Side-chain replacements in a minibinder against a Fulvivirga response regulator

The target was a putative two-component system response regulator from Fulvivirga, possibly a single domain of it: MKKKILVIDDDEAMRWLIKKMLEKEYTVDVFSHVANALKHMNQYGHPDVIVTDIHLPVIDGKDFLSNLKTNGLYSAIPVVVISSFKDEQTKSACLEAGADDYIMKPFNPEKLIERINNIINNKRKENTLIR

The starting design was a 91-residue minibinder: MKSVEEKIEEIKEKLEERKKEFEELEKEGDKKDDEEIKKVKDMAKALLGFLENLLKAIRANPSLKAYWSLFMFALPVVRDALRYIKKIRSQ

In silico complex, binder last:
Amino acid sequence: MKKKILVIDDDEAMRWLIKKMLEKEYTVDVFSHVANALKHMNQYGHPDVIVTDIHLPVIDGKDFLSNLKTNGLYSAIPVVVISSFKDEQTKSACLEAGADDYIMKPFNPEKLIERINNIINNKRKENTLIR
Amino acid sequence: MKSVEEKIEEIKEKLEERKKEFEELEKEGDKKDDEEIKKVKDMAKALLGFLENLLKAIRANPSLKAYWSLFMFALPVVRDALRYIKKIRSQ
Repeated sequence: MKKKILVIDDDEAMRWLIKKMLEKEYTVDVFSHVANALKHMNQYGHPDVIVTDIHLPVIDGKDFLSNLKTNGLYSAIPVVVISSFKDEQTKSACLEAGADDYIMKPFNPEKLIERINNIINNKRKENTLIR
Repeated sequence: MKSVEEKIEEIKEKLEERKKEFEELEKEGDKKDDEEIKKVKDMAKALLGFLENLLKAIRANPSLKAYWSLFMFALPVVRDALRYIKKIRSQ
């Protein structure tokens, strides 16, 4: 079974591009809003990685990240934050809130793919070493 | 050796070619397209708009390699979407 990636970004073109970058190796579910992503996780189970924009409509992405990392059901899911080039102060806040990576837009597609692969491979290594 | 200005003109021409292809598909009539084809058309349109904005960003800061990489990734995605629509309509 392919590992699962859940993506949250309100930009339709960006959702399509991230899906196309990752869908050869992963099952990719994309959402424009946090509420729909949470509903999906509740109905269909947890992804192996969450990729989320920090600037989302309605719900502050930093608040979403903090809620994920303090929630016992979701706290173990790695979170990669993507954000505009202008948000360097936000990077520090996201990492302090528990983000596992922070990637500025625009990003090199090959580097995004590499970072996702590394997070998933590290998760596999940790599960293997825990015997 | 191609100058930065020559490289920008090349990607602009490629984007204009994809925009022309999309416009021709729109002219051929979409009344019979099913929901799947309509979604692919909407995504192609969104990607073309994204590429236009990215081209403006490249012109403003041509040294930012990530802009170029993302443009070069997204452009074939548009082409493949348009080819898919043409293939399905021809069946």

The site on the target comprised helical residues E12, A13, M14, W16, L17, K20, M21 and P109, with loop residues P106, F107 and N108. The binder's second helix lay against target residues 12 to 17, while its third ran from the loop across P109 to L17, K20 and W16. All structures and binding outcomes here were predictions, with no measurement behind them. Each mutant was compared with the template, the best design up to that point. Replacements always refer to the binder.

The first mutant combined M43→G in the second helix with A66→N and F73→M in the third, and came out behind in the prediction. In the starting design, M43 had rested on target W16, A66 on F107, and F73 among target L17, K20, M21 and P109. The mutant could not be placed reliably on the target. Lost nonpolar surface was a plausible cause, though no single replacement could be blamed.

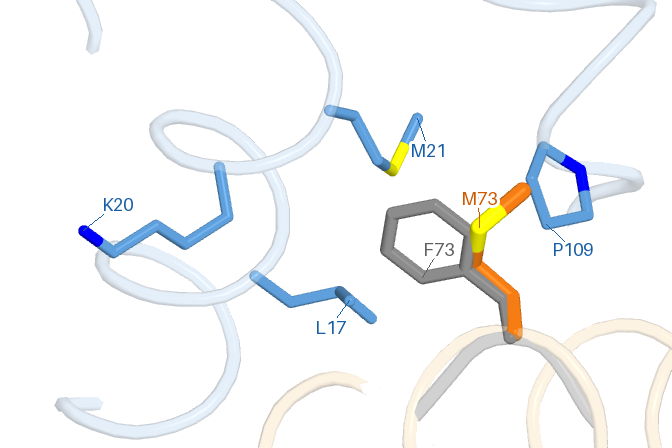
F73→M beside target L17, K20, M21 and P109, with the old side chain in gray, the new in orange and target residues in blue. Dashes in these pictures mark polar contacts in a single prediction; only those that persist from model to model count as bonds in the text.

L47→I in the second helix, together with L64→D in a loop, was predicted to stabilize the complex greatly. L47 had touched target A13, W16 and L17. Isoleucine kept A13 and L17 but left W16, and binder A46 gained contact with A13. Position 64 made no lasting contact with the target as either residue. The branched isoleucine may have seated the helix better, or aspartate may have suited the loop, but the two effects were not separated. This mutant became the template.

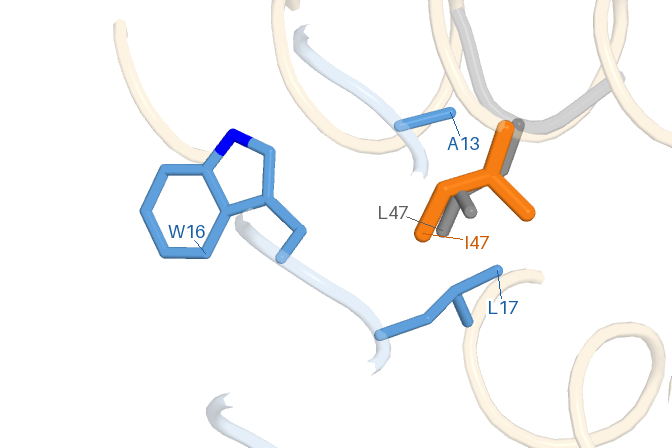
L47→I with target A13, W16 and L17.

A mutant carrying E28→A, F50→L and F73→K scored far below the template in the prediction. E28 lay in the first helix, off the interface, whereas F50 in the second had covered target A13, M14 and L17. No dependable pose emerged. Removing both aromatic rings and bringing a charge to a largely nonpolar patch probably left too little to hold the partners together.

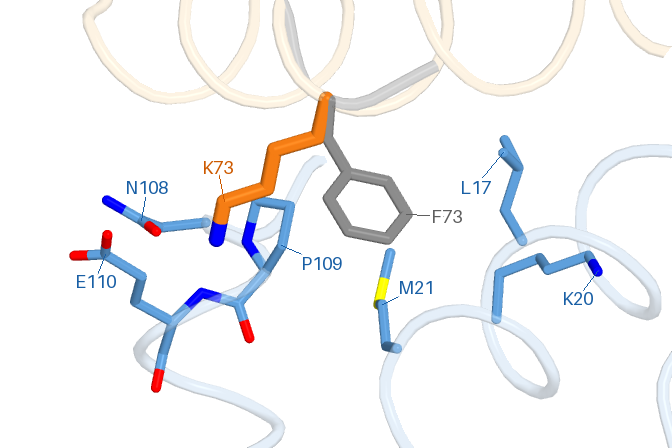
F73→K, laid onto the earlier design's pose, with target L17, K20, M21, N108, P109 and E110.

The third-helix pair A66→L and Y67→L gave a much poorer predicted binder. In the template, A66 sat against target P106 and F107, and Y67 against P106. The mutant's position was uncertain. Leucine may have been too bulky at 66, or a weak substitute at 67 for a flat ring lying on proline.

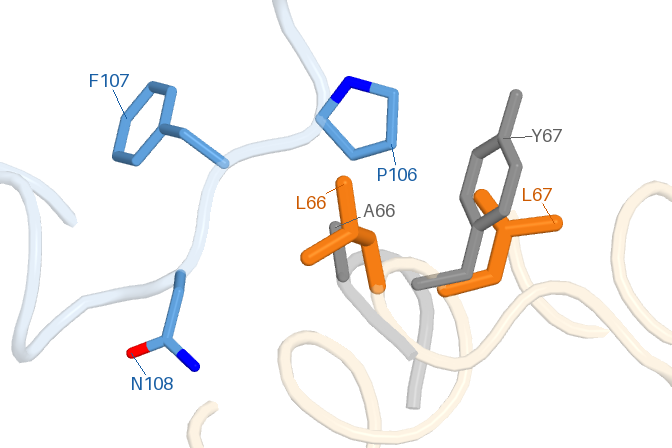
A66→L and Y67→L near target P106, F107 and N108.

L70→M, alone in the third helix, came out ahead in the prediction. Leucine had reached only target P109, while methionine also reached M21 and F107. Its longer, unbranched and flexible side chain apparently fitted further into the nonpolar space between the target's helix and loop. M70 was carried forward in the template.

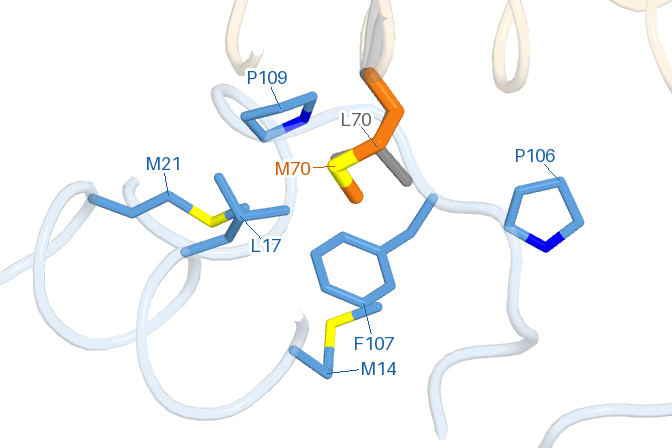
L70→M with target M14, L17, M21, P106, F107 and P109.

Together, A66→L, F73→M and A74→V were predicted to destabilize the complex severely. All lay in the third helix, where A66 had met the target loop, F73 the patch around L17 and M21, and A74 target L17 itself. With no trustworthy pose, the explanation remained tentative: enlarging two closely fitted alanines could have held the helix away from the target just as it lost its ring at 73.

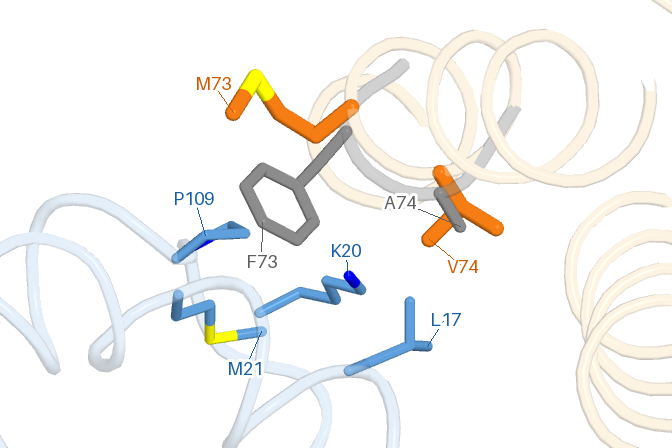
F73→M and A74→V, laid onto the earlier design's pose, with target L17, K20, M21 and P109.

With S69→I as its only replacement, the next mutant fell far behind in the prediction. This third-helix position lay against target N108 both before and after, and binder V77 even gained contact with L17, so the contacts did not account for the loss. One possibility was that a bulky, branched hydrocarbon fitted badly beside the polar asparagine.

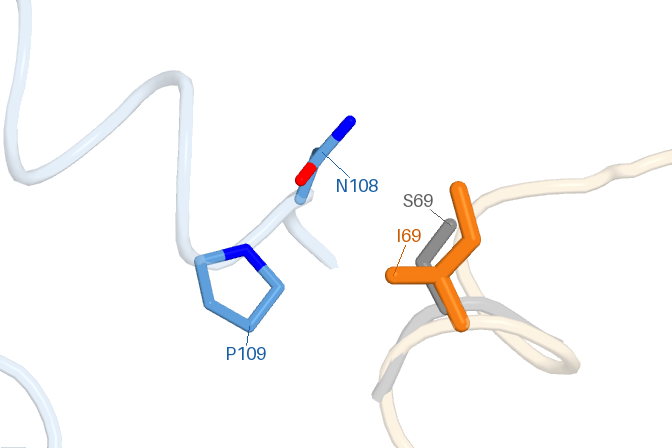
S69→I beside target N108 and P109.

The combination of M43→G, S69→A and A81→L was a better predicted binder. Glycine only grazed target E12 and W16, giving up the packing of M43 on W16. That tryptophan was now met by L81 from the third helix, where alanine had made no steady contact, and again by binder I47. A69 stayed against target N108, and binder V77 gained L17. Nonpolar cover for W16 thus seemed to have shifted from one helix toward the other. No replacement could take sole credit, and all three entered the template.

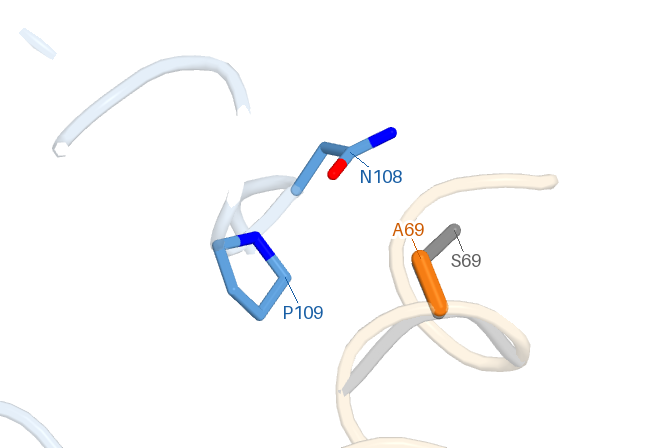
S69→A beside target N108 and P109.

M70→P with F73→W scored far below this template in the prediction. M70 had bridged target M21, F107 and P109, next to the patch occupied by F73, and the mutant had no convincing binding pose. Proline lacks a backbone amide hydrogen and may have distorted the third helix. Tryptophan might also have been too large, but its effect could not be read separately.

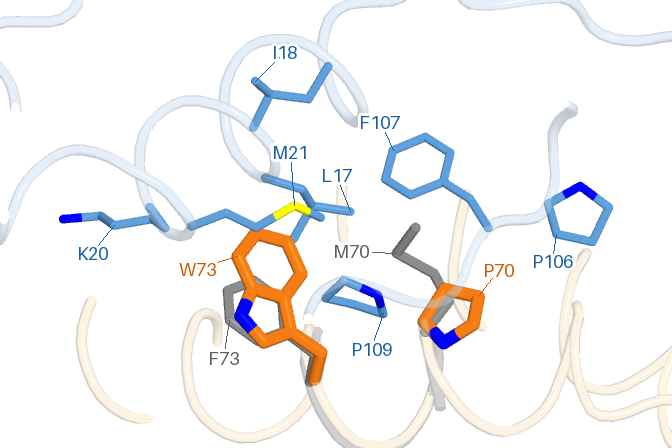
F73→W and M70→P, laid onto the earlier design's pose, with target L17, I18, K20, M21, P106, F107 and P109.

A66→L paired with F73→E was predicted to destabilize the complex greatly. The template's contacts from A66 to target F107, and from F73 to L17, K20, M21 and P109, gave way to an unresolved arrangement. Glutamate might in principle have paired with target K20, but burying a carboxylate among the other, nonpolar residues would be costly. Crowding at 66 may have contributed.

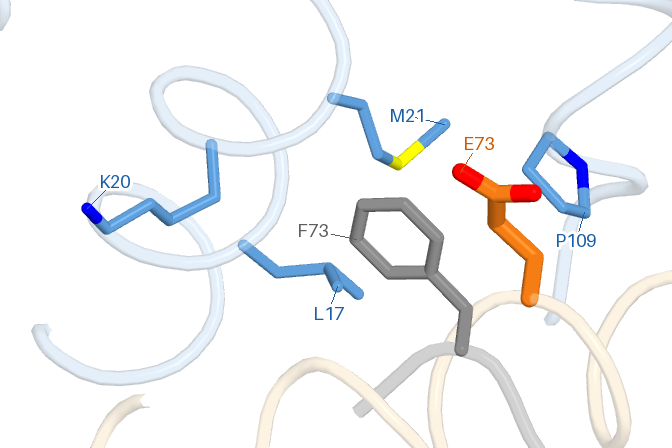
F73→E with target L17, K20, M21 and P109.

F50→H came out about level with the template in the prediction. The smaller, more polar ring kept target A13 but lost M14 and L17. That this cost so little suggested that the full reach of phenylalanine was not essential at this point on the second helix. The template kept F50.

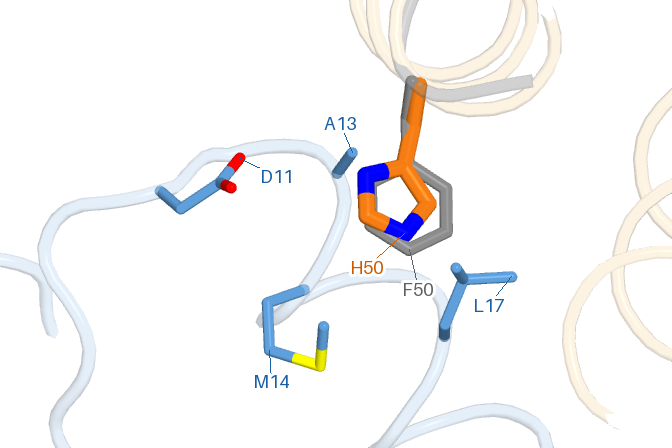
F50→H with target D11, A13, M14 and L17.

A69→S, F73→K and I88→V, all in the third helix, produced a far poorer predicted binder. S69 still touched target N108, and position 88 remained clear of the target. K73 kept P109 and formed a salt bridge with target E110, but lost the contacts phenylalanine had made with L17, K20 and M21. Since serine at 69 had been present in earlier templates, lysine was the likeliest cause. An exposed ion pair apparently could not repay the loss of nonpolar packing.

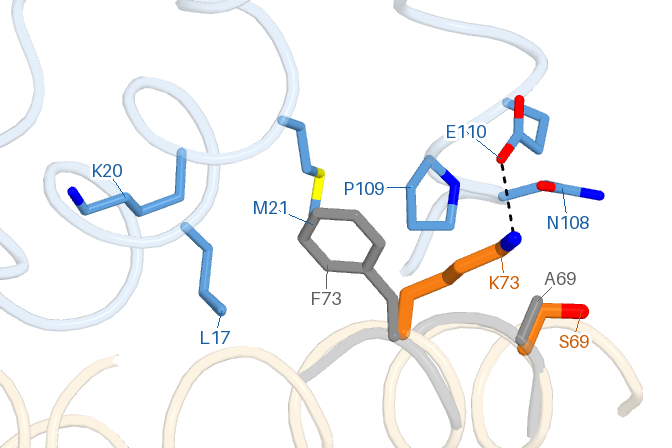
F73→K and A69→S with target L17, K20, M21, N108, P109 and E110.

The mutant bearing V40→G, F73→Y and A74→V came out far behind in the prediction. V40, in the second helix, had only brushed target W16, while F73 and A74 had both pressed on L17. No reliable placement was found. Tyrosine preserved the ring but added a hydroxyl that may have lacked a partner. Valine could equally have crowded L17, or glycine loosened the helix.

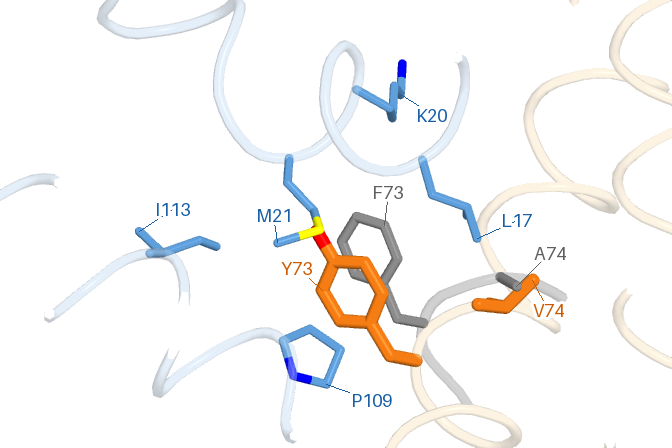
F73→Y and A74→V with target L17, K20, M21, P109 and I113.

F50→V, A66→K and F73→K were together predicted to destabilize the complex by a wide margin. The original residues had faced the target around A13, F107 and M21, respectively, and the mutant's pose was too uncertain to interpret. Two lysines aimed at mostly nonpolar surface, one of them near target K20, offered a more likely explanation than the smaller side chain at 50.

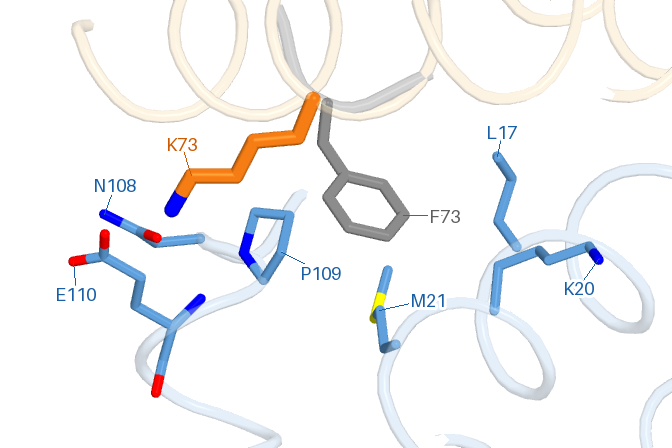
F73→K, laid onto the earlier design's pose, with target L17, K20, M21, N108, P109 and E110.

Combining K38→E with the reversions M70→L and L81→A gave a poorer predicted binder. Position 38, in the second helix, stayed off the interface. L70 retained only target P109, losing M21 and F107, and A81 no longer reached W16, although binder V40 now lay against it. The result agreed with the earlier gain from M70 and was consistent with a contribution from L81, without isolating one.

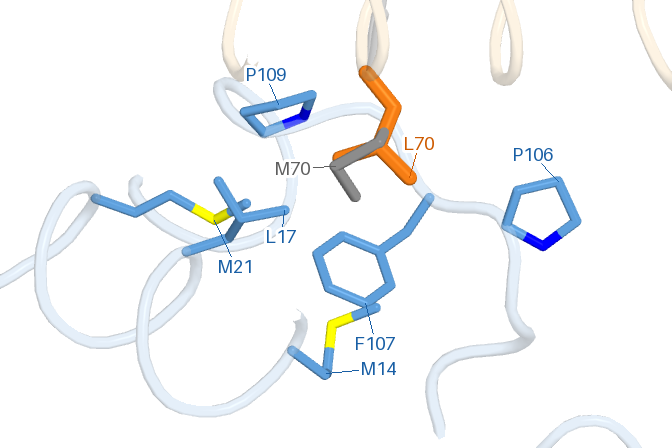
M70→L with target M14, L17, M21, P106, F107 and P109.

D80→E in the third helix left the predicted stability of the complex essentially unchanged. Aspartate had made no persistent contact. The longer glutamate formed a salt bridge with target K20 but also approached the negatively charged target E23. Attraction and repulsion may have cancelled, or the exposed bridge may have been worth little in water. D80 was retained.

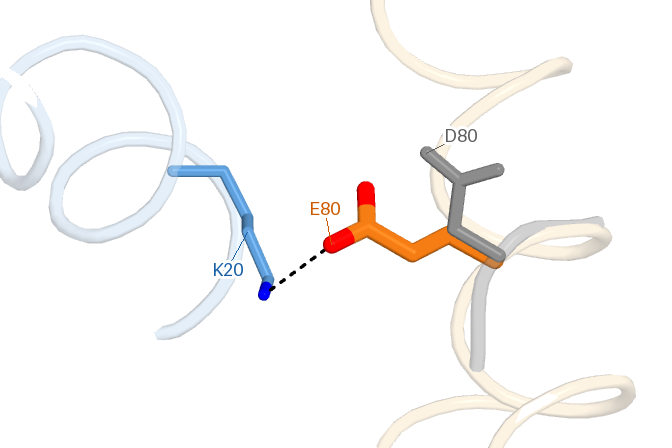
D80→E with target K20.

Three second-helix replacements, D42→N, G43→A and A46→L, scored below the template in the prediction. N42 hydrogen-bonded to target E12, which aspartate had scarcely touched, and A43 made fuller contact with W16 than glycine had. However, L46 kept only E12 where alanine had also met A13, and binder I47 lost W16. The larger side chains may have eased the helix off the target, outweighing the new hydrogen bond.

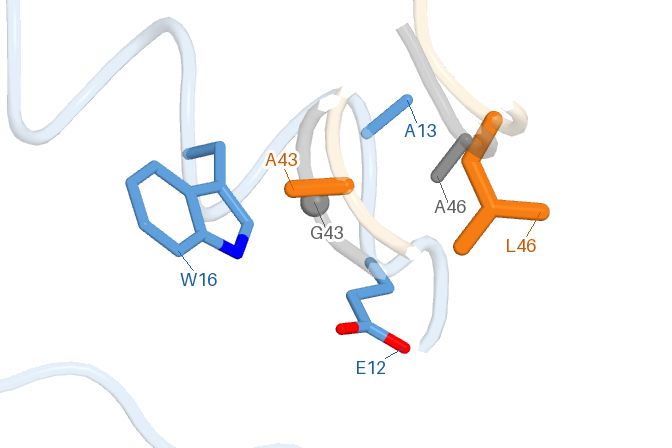
A46→L and G43→A with target E12, A13 and W16.

V40→A, M70→K and L81→V made a much poorer predicted binder. V40 had lain at the edge of target W16 and L81 against it, while M70 had spanned M21, F107 and P109. The mutant could not be positioned with confidence. Lysine resembles methionine in reach but ends in a charge, which probably suited that nonpolar space badly, and the two shortened side chains may also have uncovered W16.

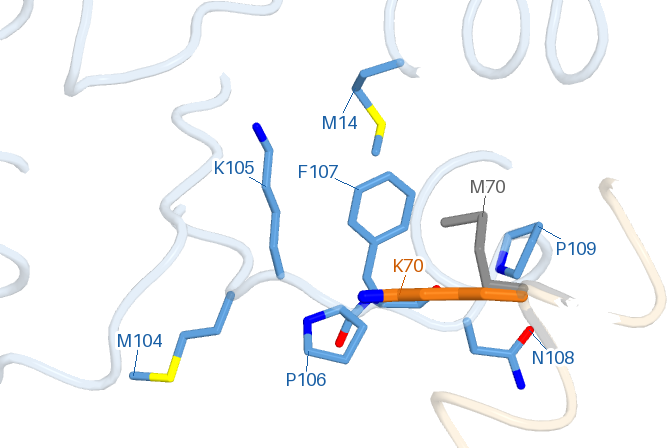
M70→K, laid onto the earlier design's pose, with target M14, M104, K105, P106, F107, N108 and P109.

F50→M scored about the same as the template in the prediction. Methionine preserved the contacts of phenylalanine with target A13, M14 and L17. Taken with the histidine mutant, this suggested that position 50 tolerated some variety in shape and polarity. F50 again stayed in place.

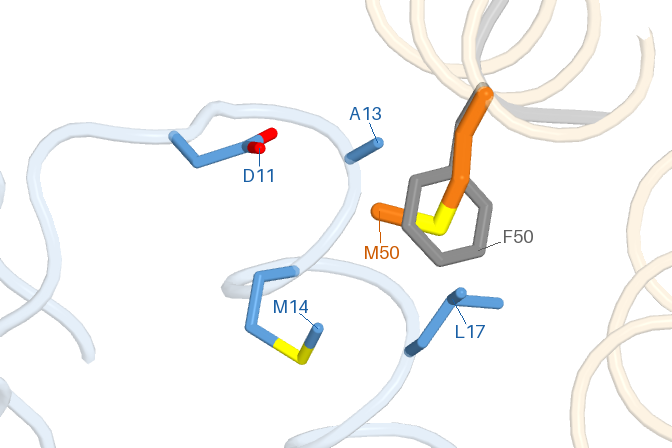
F50→M with target D11, A13, M14 and L17.

The best design overall was therefore the template from the eighth mutant, carrying M43→G, L47→I, L64→D, S69→A, L70→M and A81→L. It had a confidently modelled interface and was a far better predicted binder than the starting design.

Its sequence was: MKSVEEKIEEIKEKLEERKKEFEELEKEGDKKDDEEIKKVKDGAKAILGFLENLLKAIRANPSDKAYWAMFMFALPVVRDLLRYIKKIRSQ

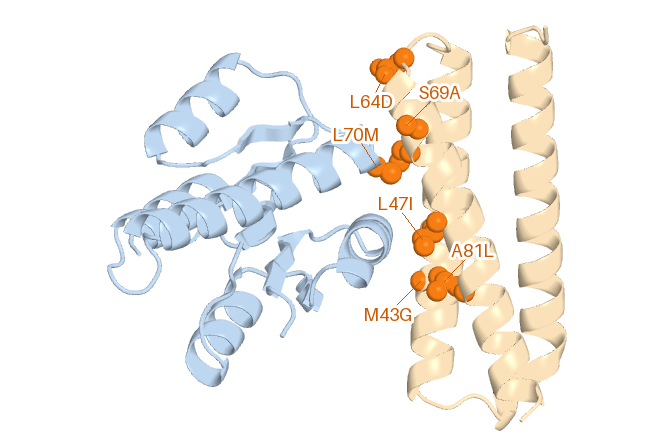
The whole final complex, with the target in pale blue, the binder in pale orange and side chains that differ from the start as orange spheres.

Against this target, the predictions favored a largely nonpolar interface carried by two helices. At its centre, binder F73 covered target L17, K20, M21 and P109, and the long, flexible M70 joined M21 to F107 and P109. Every mutant that replaced F73 fell behind, although each carried other replacements too. Aliphatic side chains completed the surface, with binder I47 on target A13, W16 and L17, V77 on L17 and K20, and L81 on W16, while Y67 lay on P106. Of these, the gains that brought in I47 and L81 were shared with other replacements, including D64 away from the interface. Position 50 accepted phenylalanine, methionine or histidine about equally.

The predictions also favored small residues where the binder ran close to the target: alanine or serine at 69 against N108 and, on the evidence of combined mutants only, glycine at 43 and alanine at 46, 66 and 74. They argued against isoleucine at 69 and, less directly, against bulk at the other close positions, charge at 70 or 73, and proline within the third helix. No mutant that added a salt bridge or hydrogen bond at the rim came out ahead, so the predictions gave priority to closely fitted nonpolar packing.